Q: The target is a DUF3081 family protein from Shewanella: MKNEIDIQWVLRVVNKINAEGEKLDGGYKLNGLTVTSDLEGYNISIEDGRCSLHIGFHNVYDFDYPDASAIENFMARMRQVASSTAD

The starting antibody Fv is: VH: QVQLVQSGAEVKKPGSSVKVSCKASGGTFSNKILSWVRQAPGQGLEWMGWIDISSGAANYAQKFQGRVIITADESSNTAYMELNSLKSEDTAVYYCAKPVKVKVEKGGKLEDNLEVIWGQGTMVTVSS VL: DIVLTQTPLSLPVSLGDQASISCRSSQSFEYSEWLVQRHWYLQKPGQSPKLLIYKASNRASGVPDRFSGSGSGTDFTLKISRVEAEDLGVYFCSQRFFNSAVTFGAGTKLELK

Predicted starting complex, target first:
């Protein structure tokens, strides 16, 4: 994982997945990333099947992953979404 | 089922402080977020801040930064809002509020729905 | 800071009328409802506020289906299909971006003509 996560950048990625992704029961999926939110709107989770990034209150995050290779793949998928020009 | 019960009305002099309590009873929280909102007589609602009861981390509206302290005691399910350097403009009803998840039937399926539980309000009067 | 402008500030009605209340945000948010939480509350005299609509269009528990909410971008609206006596009071809109500060509108008093 990078030494820091830019929460605002992550929220922009979440918004693109929500706007352009395939709607699933309880979430949206784009580029192998699935995003979900709690009912109250205070927590967001982003998952790719191996990694899970959770963003909650005070922009505290929890990143669950098995190894560094999984992190790099997750972040590559995130960056691919972020670089999309489908405005 | 969850109820929020606040401490009683207070009359304060300018320059003093007030600490209002908010106790949750009748169940467990679906989440740990609790907010404070005030309402001056005849005026609208004004958000003051919120707290994560379990961690004690708090976030404040910029207007109140430096004058408000929001705290919580998770073991007693009680949150507190302390407002310092009181002015007559701080005369208001102070509310605590928290979201609660409830189950409802929609289209033949049982789904989660949102409620917000509000305390009964605490009138704080600041006069000389 | 974000300002929410409610219109009208006073809405006189007869029982059975249709009512519509609007709320406009001073900032344009092109985010989904996941990130911009828009709610409606009703406050009756001497009472605490009560949630009516959350995330722009979802009715809270126990809220009758004569209440509906809609909106996108900077504008969102609350409609009451047939006003009943129990609906009288002051309506507030609110907006919150994710886990940031909450902003309230100034309120709309729904009252009898």
């Amino acid at each position: 994982m990078k030494n820091e996560i830019d929460i605002q950048w992550v929220l922009r990625v979440v918004n693109k997945i929500n706007a352009e992704g395939e709607k699933l029961d309880g979430g949206y999926k784009l580029n192998g990333l699935t995003v979900t939110s709690d009912l109250e709107g205070y927590n967001i989770s982003i998952e790719d099947g191996r990694c899970s990034l959770h963003i909650g209150f005070h922009n505290v995050y929890d990143f669950d992953y098995p190894d560094a290779s999984a992190i790099e793949n997750f972040m590559a998928r995130m960056r691919q979404v972020a670089s999309s020009t489908a405005d | 089922q969850v109820q929020l019960v606040q401490s009683g009305a207070e009359v304060k002099k300018p320059g003093s402080s007030v600490k209002v309590s908010c106790k949750a009873s009748g169940g467990t929280f679906s989440n740990k977020i609790l907010s404070w909102v005030r309402q001056a007589p005849g005026q609208g609602l004004e958000w003051m801040g919120w707290i994560d009861i379990s961690s004690g981390a708090a976030n404040y509206a910029q207007k109140f930064q430096g004058r408000v302290i929001i705290t919580a005691d998770e073991s007693s399910n009680t949150a507190y809002m302390e407002l310092n350097s009181l002015k007559s403009e701080d005369t208001a009803v102070y509310y605590c509020a928290k979201p609660v998840k409830v189950k409802v039937e929609k289209g033949g399926k049982l789904e989660d729905n949102l409620e917000v539980i509000w305390g009964q309000g605490t009138m704080v009067t600041v006069s000389s | 800071d974000i300002v929410l402008t409610q219109t009208p500030l006073s809405l006189p009605v007869s029982l059975g009328d249709q009512a519509s209340i609007s709320c406009r945000s001073s900032q344009s948010f092109e985010y989904s409802e996941w990130l911009v939480q828009r709610h409606w509350y009703l406050q009756k005299p001497g009472q605490s506020p009560k949630l009516l609509i959350y995330k722009a269009s979802n009715r809270a528990s126990g809220v009758p289906d004569r209440f509906s909410g809609s909106g996108s971008g900077t504008d969102f609206t609350l409609k009451i299909s047939r006003v009943e006596a129990e609906d009288l009071g002051v309506y507030f809109c609110s907006q919150r971006f994710f886990n940031s500060a909450v902003t309230f509108g100034a309120g709309t008093k729904l009252e009898l003509k």

How does it sit?

A: With each chain numbered sequentially, the heavy chain meets target Leu39, Glu40, Tyr42, Phe57 and His58. Light-chain CDR-L1 lies against the target's Asn15 helix, while CDR-L3 reaches target Leu11, Ile44 and Ile55. All structures and binding effects here, however believable, are computed rather than measured.

Q: What about heavy-chain Ala57 to Ile with light-chain Ser32 to Arg and Asn99 to Phe?

A: Ala57 touches target His58; Ser32 hydrogen-bonds to target Asn15 and Asn18, and Asn99 to target Gly56 and Asn59. The variant is predicted to weaken binding. No reliable pose emerges to explain why.

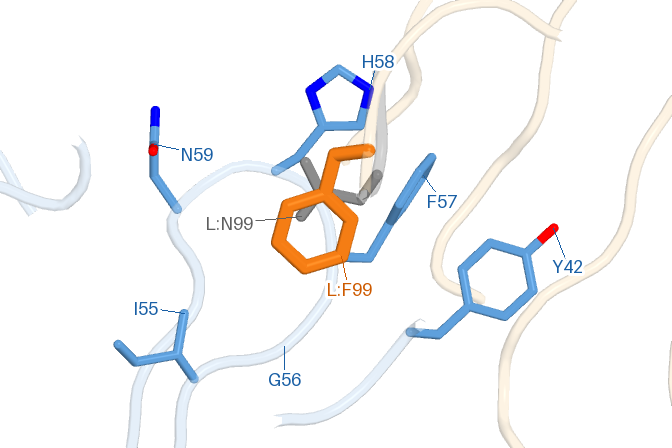
Light-chain Asn99 to Phe near target Gly56 and Asn59, with the old side chain gray, the new orange and the target blue. Each close-up shows one of several predicted models, with close polar atoms joined by dashes; a bond that most other predictions lack is treated as absent in the text.

Q: And light-chain Tyr31 to Leu?

A: Tyr31 rests against target Asn15. The replacement is predicted to be tolerated, without displacing the parent, the best design so far. Leucine only grazes Asn15, suggesting the ring is dispensable.

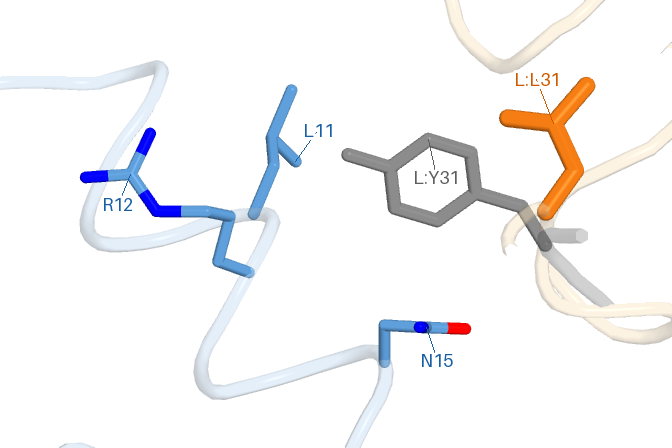
Light-chain Tyr31 to Leu beside target Asn15.

Q: Heavy-chain Ser30 to Asp and Leu114 to Arg, with light-chain Tyr54 to Ser?

A: Ser30 brushes target Glu40; Leu114 and Tyr54 contact target Leu39. Together these are predicted to be damaging. The pose is uncertain, but polar replacements may deprive Leu39 of hydrophobic cover.

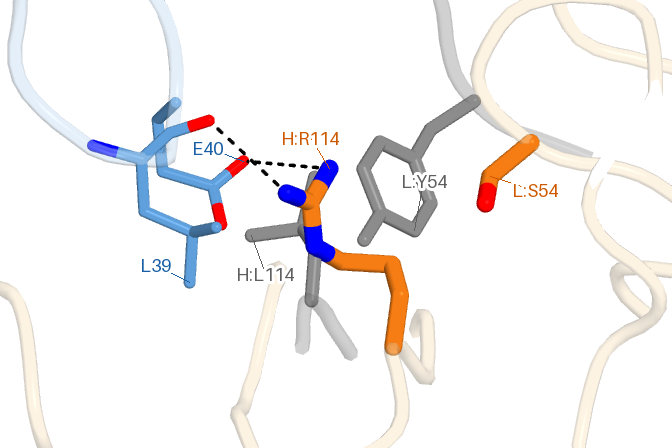
Heavy-chain Leu114 to Arg and light-chain Tyr54 to Ser near target Leu39.

Q: Heavy-chain Asp112 to His, with light-chain Leu35 to Phe and Asn99 to Phe?

A: Asp112 skims target Leu39, Leu35 touches target Asn15, and Asn99 bonds to target Gly56 and Asn59. Binding is predicted to weaken. Both rings find hydrophobic partners, but position 99 loses its hydrogen bonds and light-chain Phe98 leaves target Tyr42 and Asn43, perhaps through crowding.

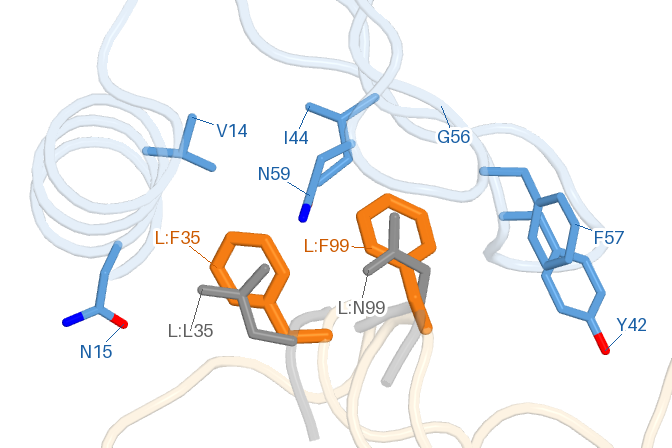
Light-chain Leu35 to Phe and Asn99 to Phe near target Asn15 and Gly56.

Q: What does light-chain Phe98 to His do?

A: Phe98 nestles among target Leu11, Tyr42, Asn43, Ile44 and Ile55. This replacement is predicted to be damaging. Histidine keeps only Ile44, and light-chain Arg96 loses its bond to target Gly41. The smaller, polar ring probably suits this greasy patch poorly.

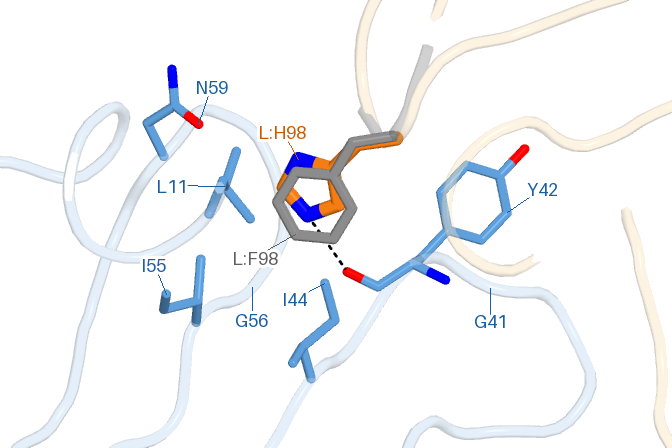
Light-chain Phe98 to His among target Leu11, Ile44 and Ile55.

Q: Light-chain Gln37 to Arg, Phe97 to Val and Asn99 to Ser?

A: Gln37 grazes target Glu40 and Gly41, Phe97 touches target Leu11, and Asn99 bonds to target Gly56 and Asn59. The predicted effect is neutral. Arg37 hydrogen-bonds to target Ser37 through Leu39, and Ser99 keeps the Asn59 bond, while Val97 loses steady contact. Gains may offset losses.

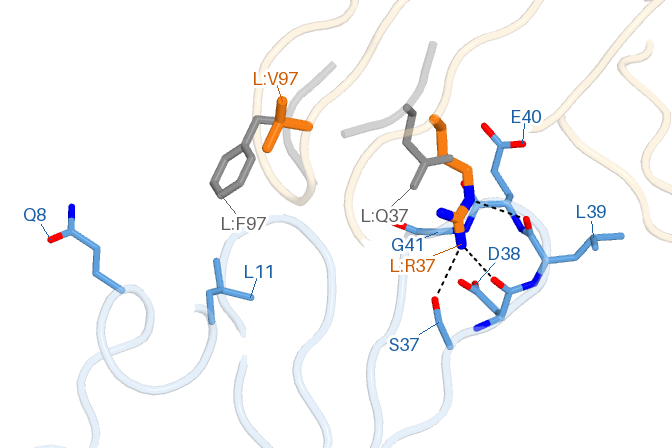
Light-chain Gln37 to Arg and Phe97 to Val near target Leu39 and Leu11.

Q: Light-chain Tyr54 to Val, Lys55 to Arg and Arg96 to Glu?

A: Tyr54 touches target Leu39; Lys55 and Arg96 hydrogen-bond along the target backbone from Asp38 to Gly41. This variant is predicted to weaken binding. Those bonds vanish, though Arg55 contacts Leu39. Charge reversal near target Glu40 is a plausible cause, but is not isolated.

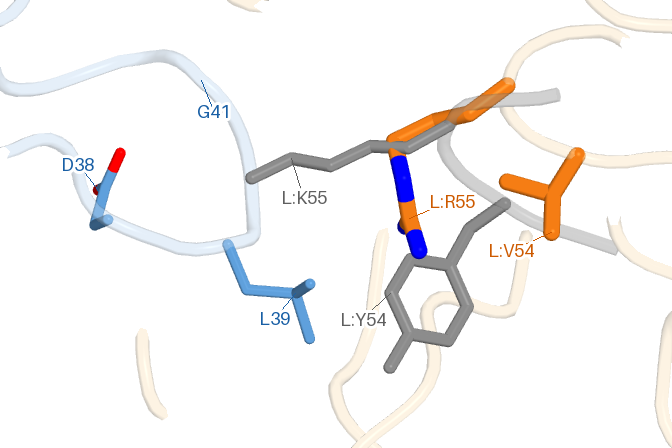
Light-chain Tyr54 to Val and Lys55 to Arg near target Asp38 and Leu39.

Q: Light-chain Lys55 to Leu and Phe97 to Arg?

A: Lys55 bonds to target Asp38 and Leu39; Phe97 meets target Leu11. The pair is predicted to be tolerated. Both new side chains scarcely reach the target, so the old contacts seem expendable.

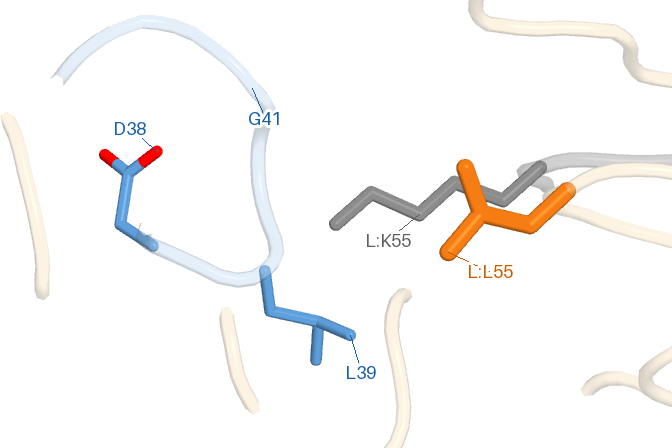
Light-chain Lys55 to Leu beside target Asp38 and Leu39.

Q: Heavy-chain Leu114 to Trp, with light-chain Leu35 to Pro and Tyr54 to Ser?

A: Leu114 and Tyr54 contact target Leu39, and Leu35 target Asn15. The combination is predicted to be severely damaging. Without a dependable pose, crowding by tryptophan or loop distortion by proline remains conjecture.

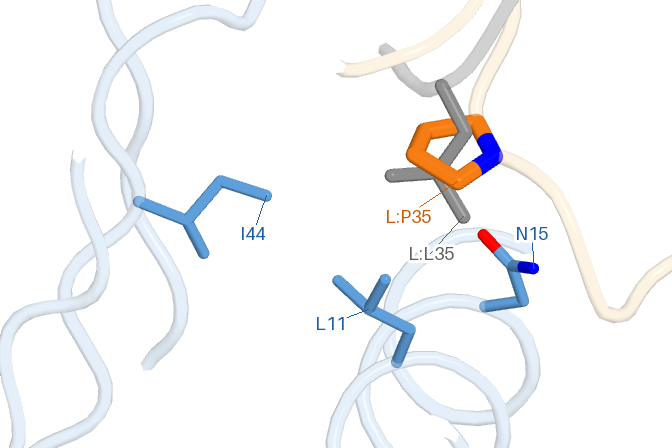
Light-chain Leu35 to Pro near target Leu11 and Asn15.

Q: How about light-chain Ser32 to Gln?

A: Ser32 hydrogen-bonds to target Asn15 and Asn18. Predicted binding is essentially unchanged. Glutamine merely brushes both, suggesting those bonds add little.

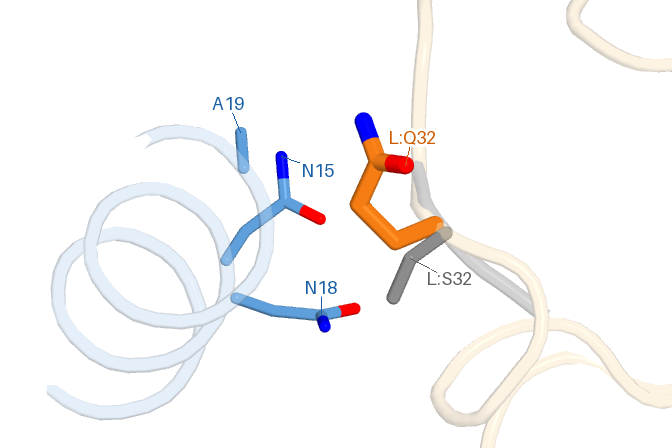
Light-chain Ser32 to Gln beside target Asn15 and Asn18.

Q: Light-chain Ser32 to Asn and Phe97 to Trp?

A: Ser32 bonds to those asparagines, and Phe97 touches target Leu11. This is predicted to be tolerated, leaving the starting design as parent. Asn32 retains the backbone bond to target Asn15 and Trp97 covers Leu11, apparently preserving similar roles.

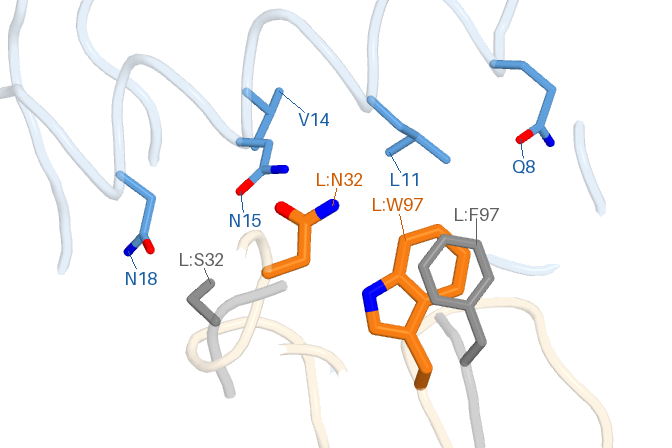
Light-chain Ser32 to Asn and Phe97 to Trp near target Asn15 and Leu11.

Q: Heavy-chain Pro99 to Glu?

A: Pro99 lies against target Glu40. The replacement is predicted to be advantageous, and this variant becomes the parent. Glutamate itself makes little contact, but heavy-chain Lys101 gains a backbone bond to Glu40, and heavy-chain Asn31 meets target Tyr42. Removing proline may let CDR-H3 settle differently.

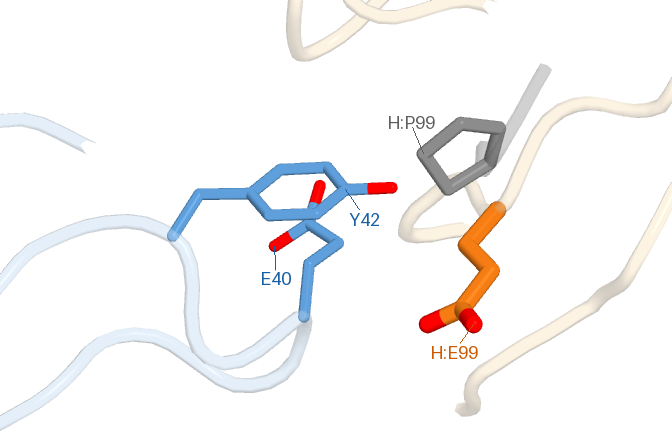
Heavy-chain Pro99 to Glu beside target Glu40 and Tyr42.

Q: Light-chain Phe98 to Met and Asn99 to Trp?

A: Phe98 fills the hydrophobic patch, and Asn99 now bonds to target Phe57 and Asn59. Binding is predicted to weaken greatly. Met98 retains only target Ile44, while Trp99 lies along target Ile55 to Phe57 without hydrogen bonds. Both losses probably contribute.

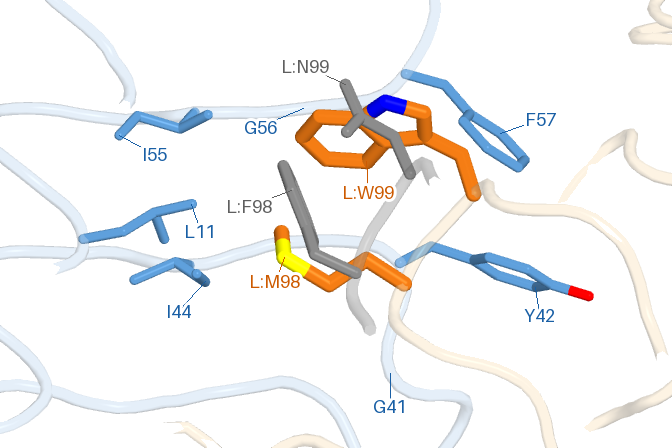
Light-chain Phe98 to Met and Asn99 to Trp near target Ile44 and Phe57.

Q: Heavy-chain Ala57 to Ser, with light-chain Ser32 to Phe and Trp34 to Thr?

A: Ala57 skims target His58, Ser32 bonds to target Asn18, and Trp34 spans target Val14, Asn18, Tyr28 and Val35 through Ser37. The variant is predicted to strengthen binding and becomes the parent. Ser57 meets target Phe57, Phe32 covers target Leu11 and Arg12, and Thr34 hydrogen-bonds to target Asn15 and Asn18. CDR-L1 seems to fit the helix better, though no single replacement can be credited.

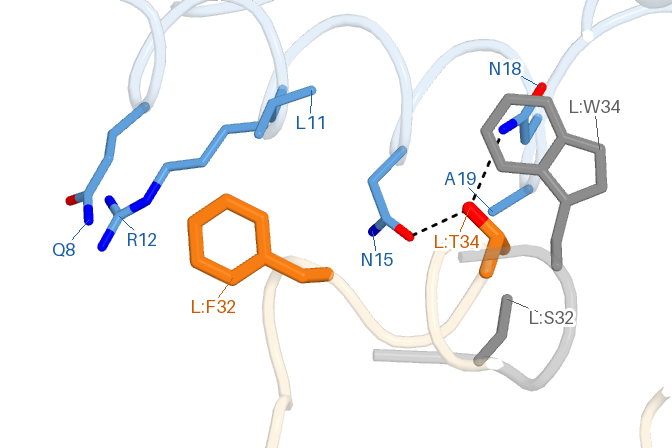
Light-chain Ser32 to Phe and Trp34 to Thr near target Arg12 and Asn18, with the old binder overlaid on the new pose.

Q: Heavy-chain Lys101 to Ala with light-chain Tyr31 to Gly?

A: Lys101 touches target Leu39; Tyr31 contacts target Arg12 and makes a backbone bond to target Asn15. The pair is predicted to be advantageous and is carried forward. Ala101 keeps Leu39 and bonds through its backbone to target Glu40, while Gly31 retains the Asn15 bond. Smaller residues may ease the backbone's approach.

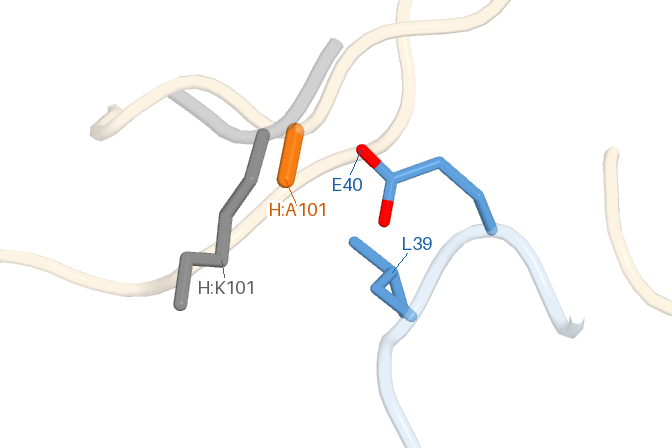
Heavy-chain Lys101 to Ala beside target Leu39 and Glu40.

Q: Light-chain Phe32 to Leu?

A: Phe32 covers target Leu11 and Arg12. Little change in binding is predicted, so the parent stays. Leucine keeps both contacts, suggesting aromaticity is unnecessary.

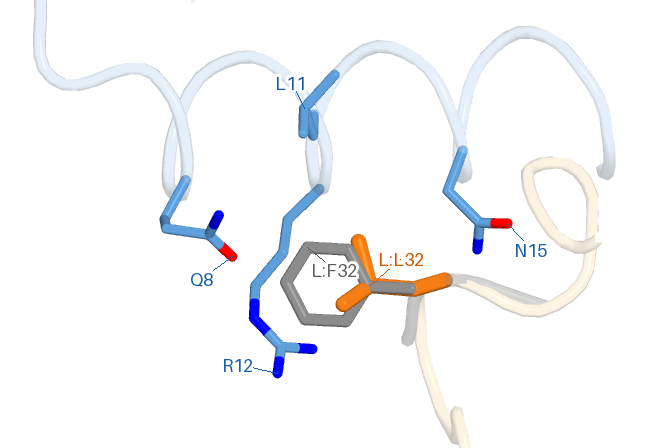
Light-chain Phe32 to Leu beside target Leu11 and Arg12.

Q: Light-chain Tyr54 to Trp?

A: Tyr54 now only grazes target Leu39. Tryptophan is predicted to be tolerated, but is not kept. It packs against Leu39, yet that extra contact apparently adds little.

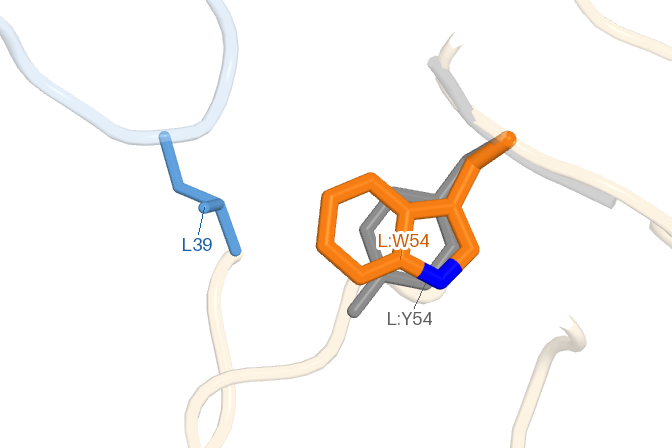
Light-chain Tyr54 to Trp beside target Leu39.

Q: Which design comes out best?

A: The one combining heavy-chain Ala57 to Ser, Pro99 to Glu and Lys101 to Ala with light-chain Tyr31 to Gly, Ser32 to Phe and Trp34 to Thr. It is predicted to bind far better than the start, with a confidently modelled interface.

Its sequence is: VH: QVQLVQSGAEVKKPGSSVKVSCKASGGTFSNKILSWVRQAPGQGLEWMGWIDISSGSANYAQKFQGRVIITADESSNTAYMELNSLKSEDTAVYYCAKEVAVKVEKGGKLEDNLEVIWGQGTMVTVSS VL: DIVLTQTPLSLPVSLGDQASISCRSSQSFEGFETLVQRHWYLQKPGQSPKLLIYKASNRASGVPDRFSGSGSGTDFTLKISRVEAEDLGVYFCSQRFFNSAVTFGAGTKLELK

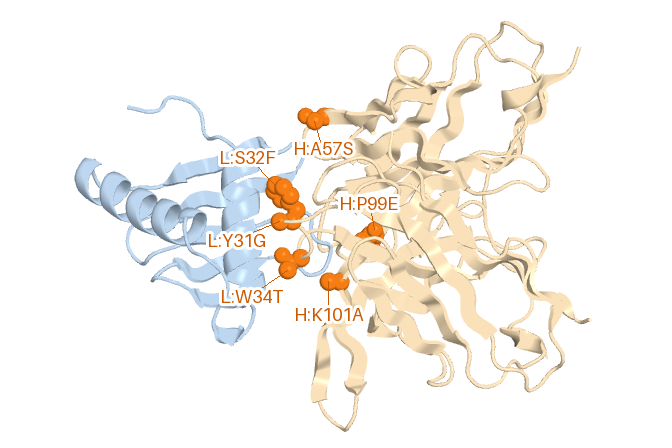
The final complex, with the target pale blue, the binder pale orange and changed side chains as orange spheres.

Q: What does this target want from a binder?

A: The predictions favor light-chain Phe98 on the target's Leu11, Ile44 and Ile55 patch, flanked by light-chain Arg96 for backbone bonds and a small polar residue at light-chain 99. Along the target helix, they favor light-chain Gly31, hydrophobic Phe32 or Leu32, and hydrogen-bonding Thr34 in combination. Heavy-chain Ile33 and Trp50 cover target Tyr42 and Phe57, while heavy-chain Glu99, small Ala101 and nonpolar Leu114 suit the target's Leu39 and Glu40 loop.

They disfavor histidine at light-chain 98. On evidence from combined replacements only, they also disfavor methionine there, aromatics at light-chain 99, glutamate at light-chain 96, small residues at light-chain 54, phenylalanine or proline at light-chain 35, and arginine or tryptophan at heavy-chain 114.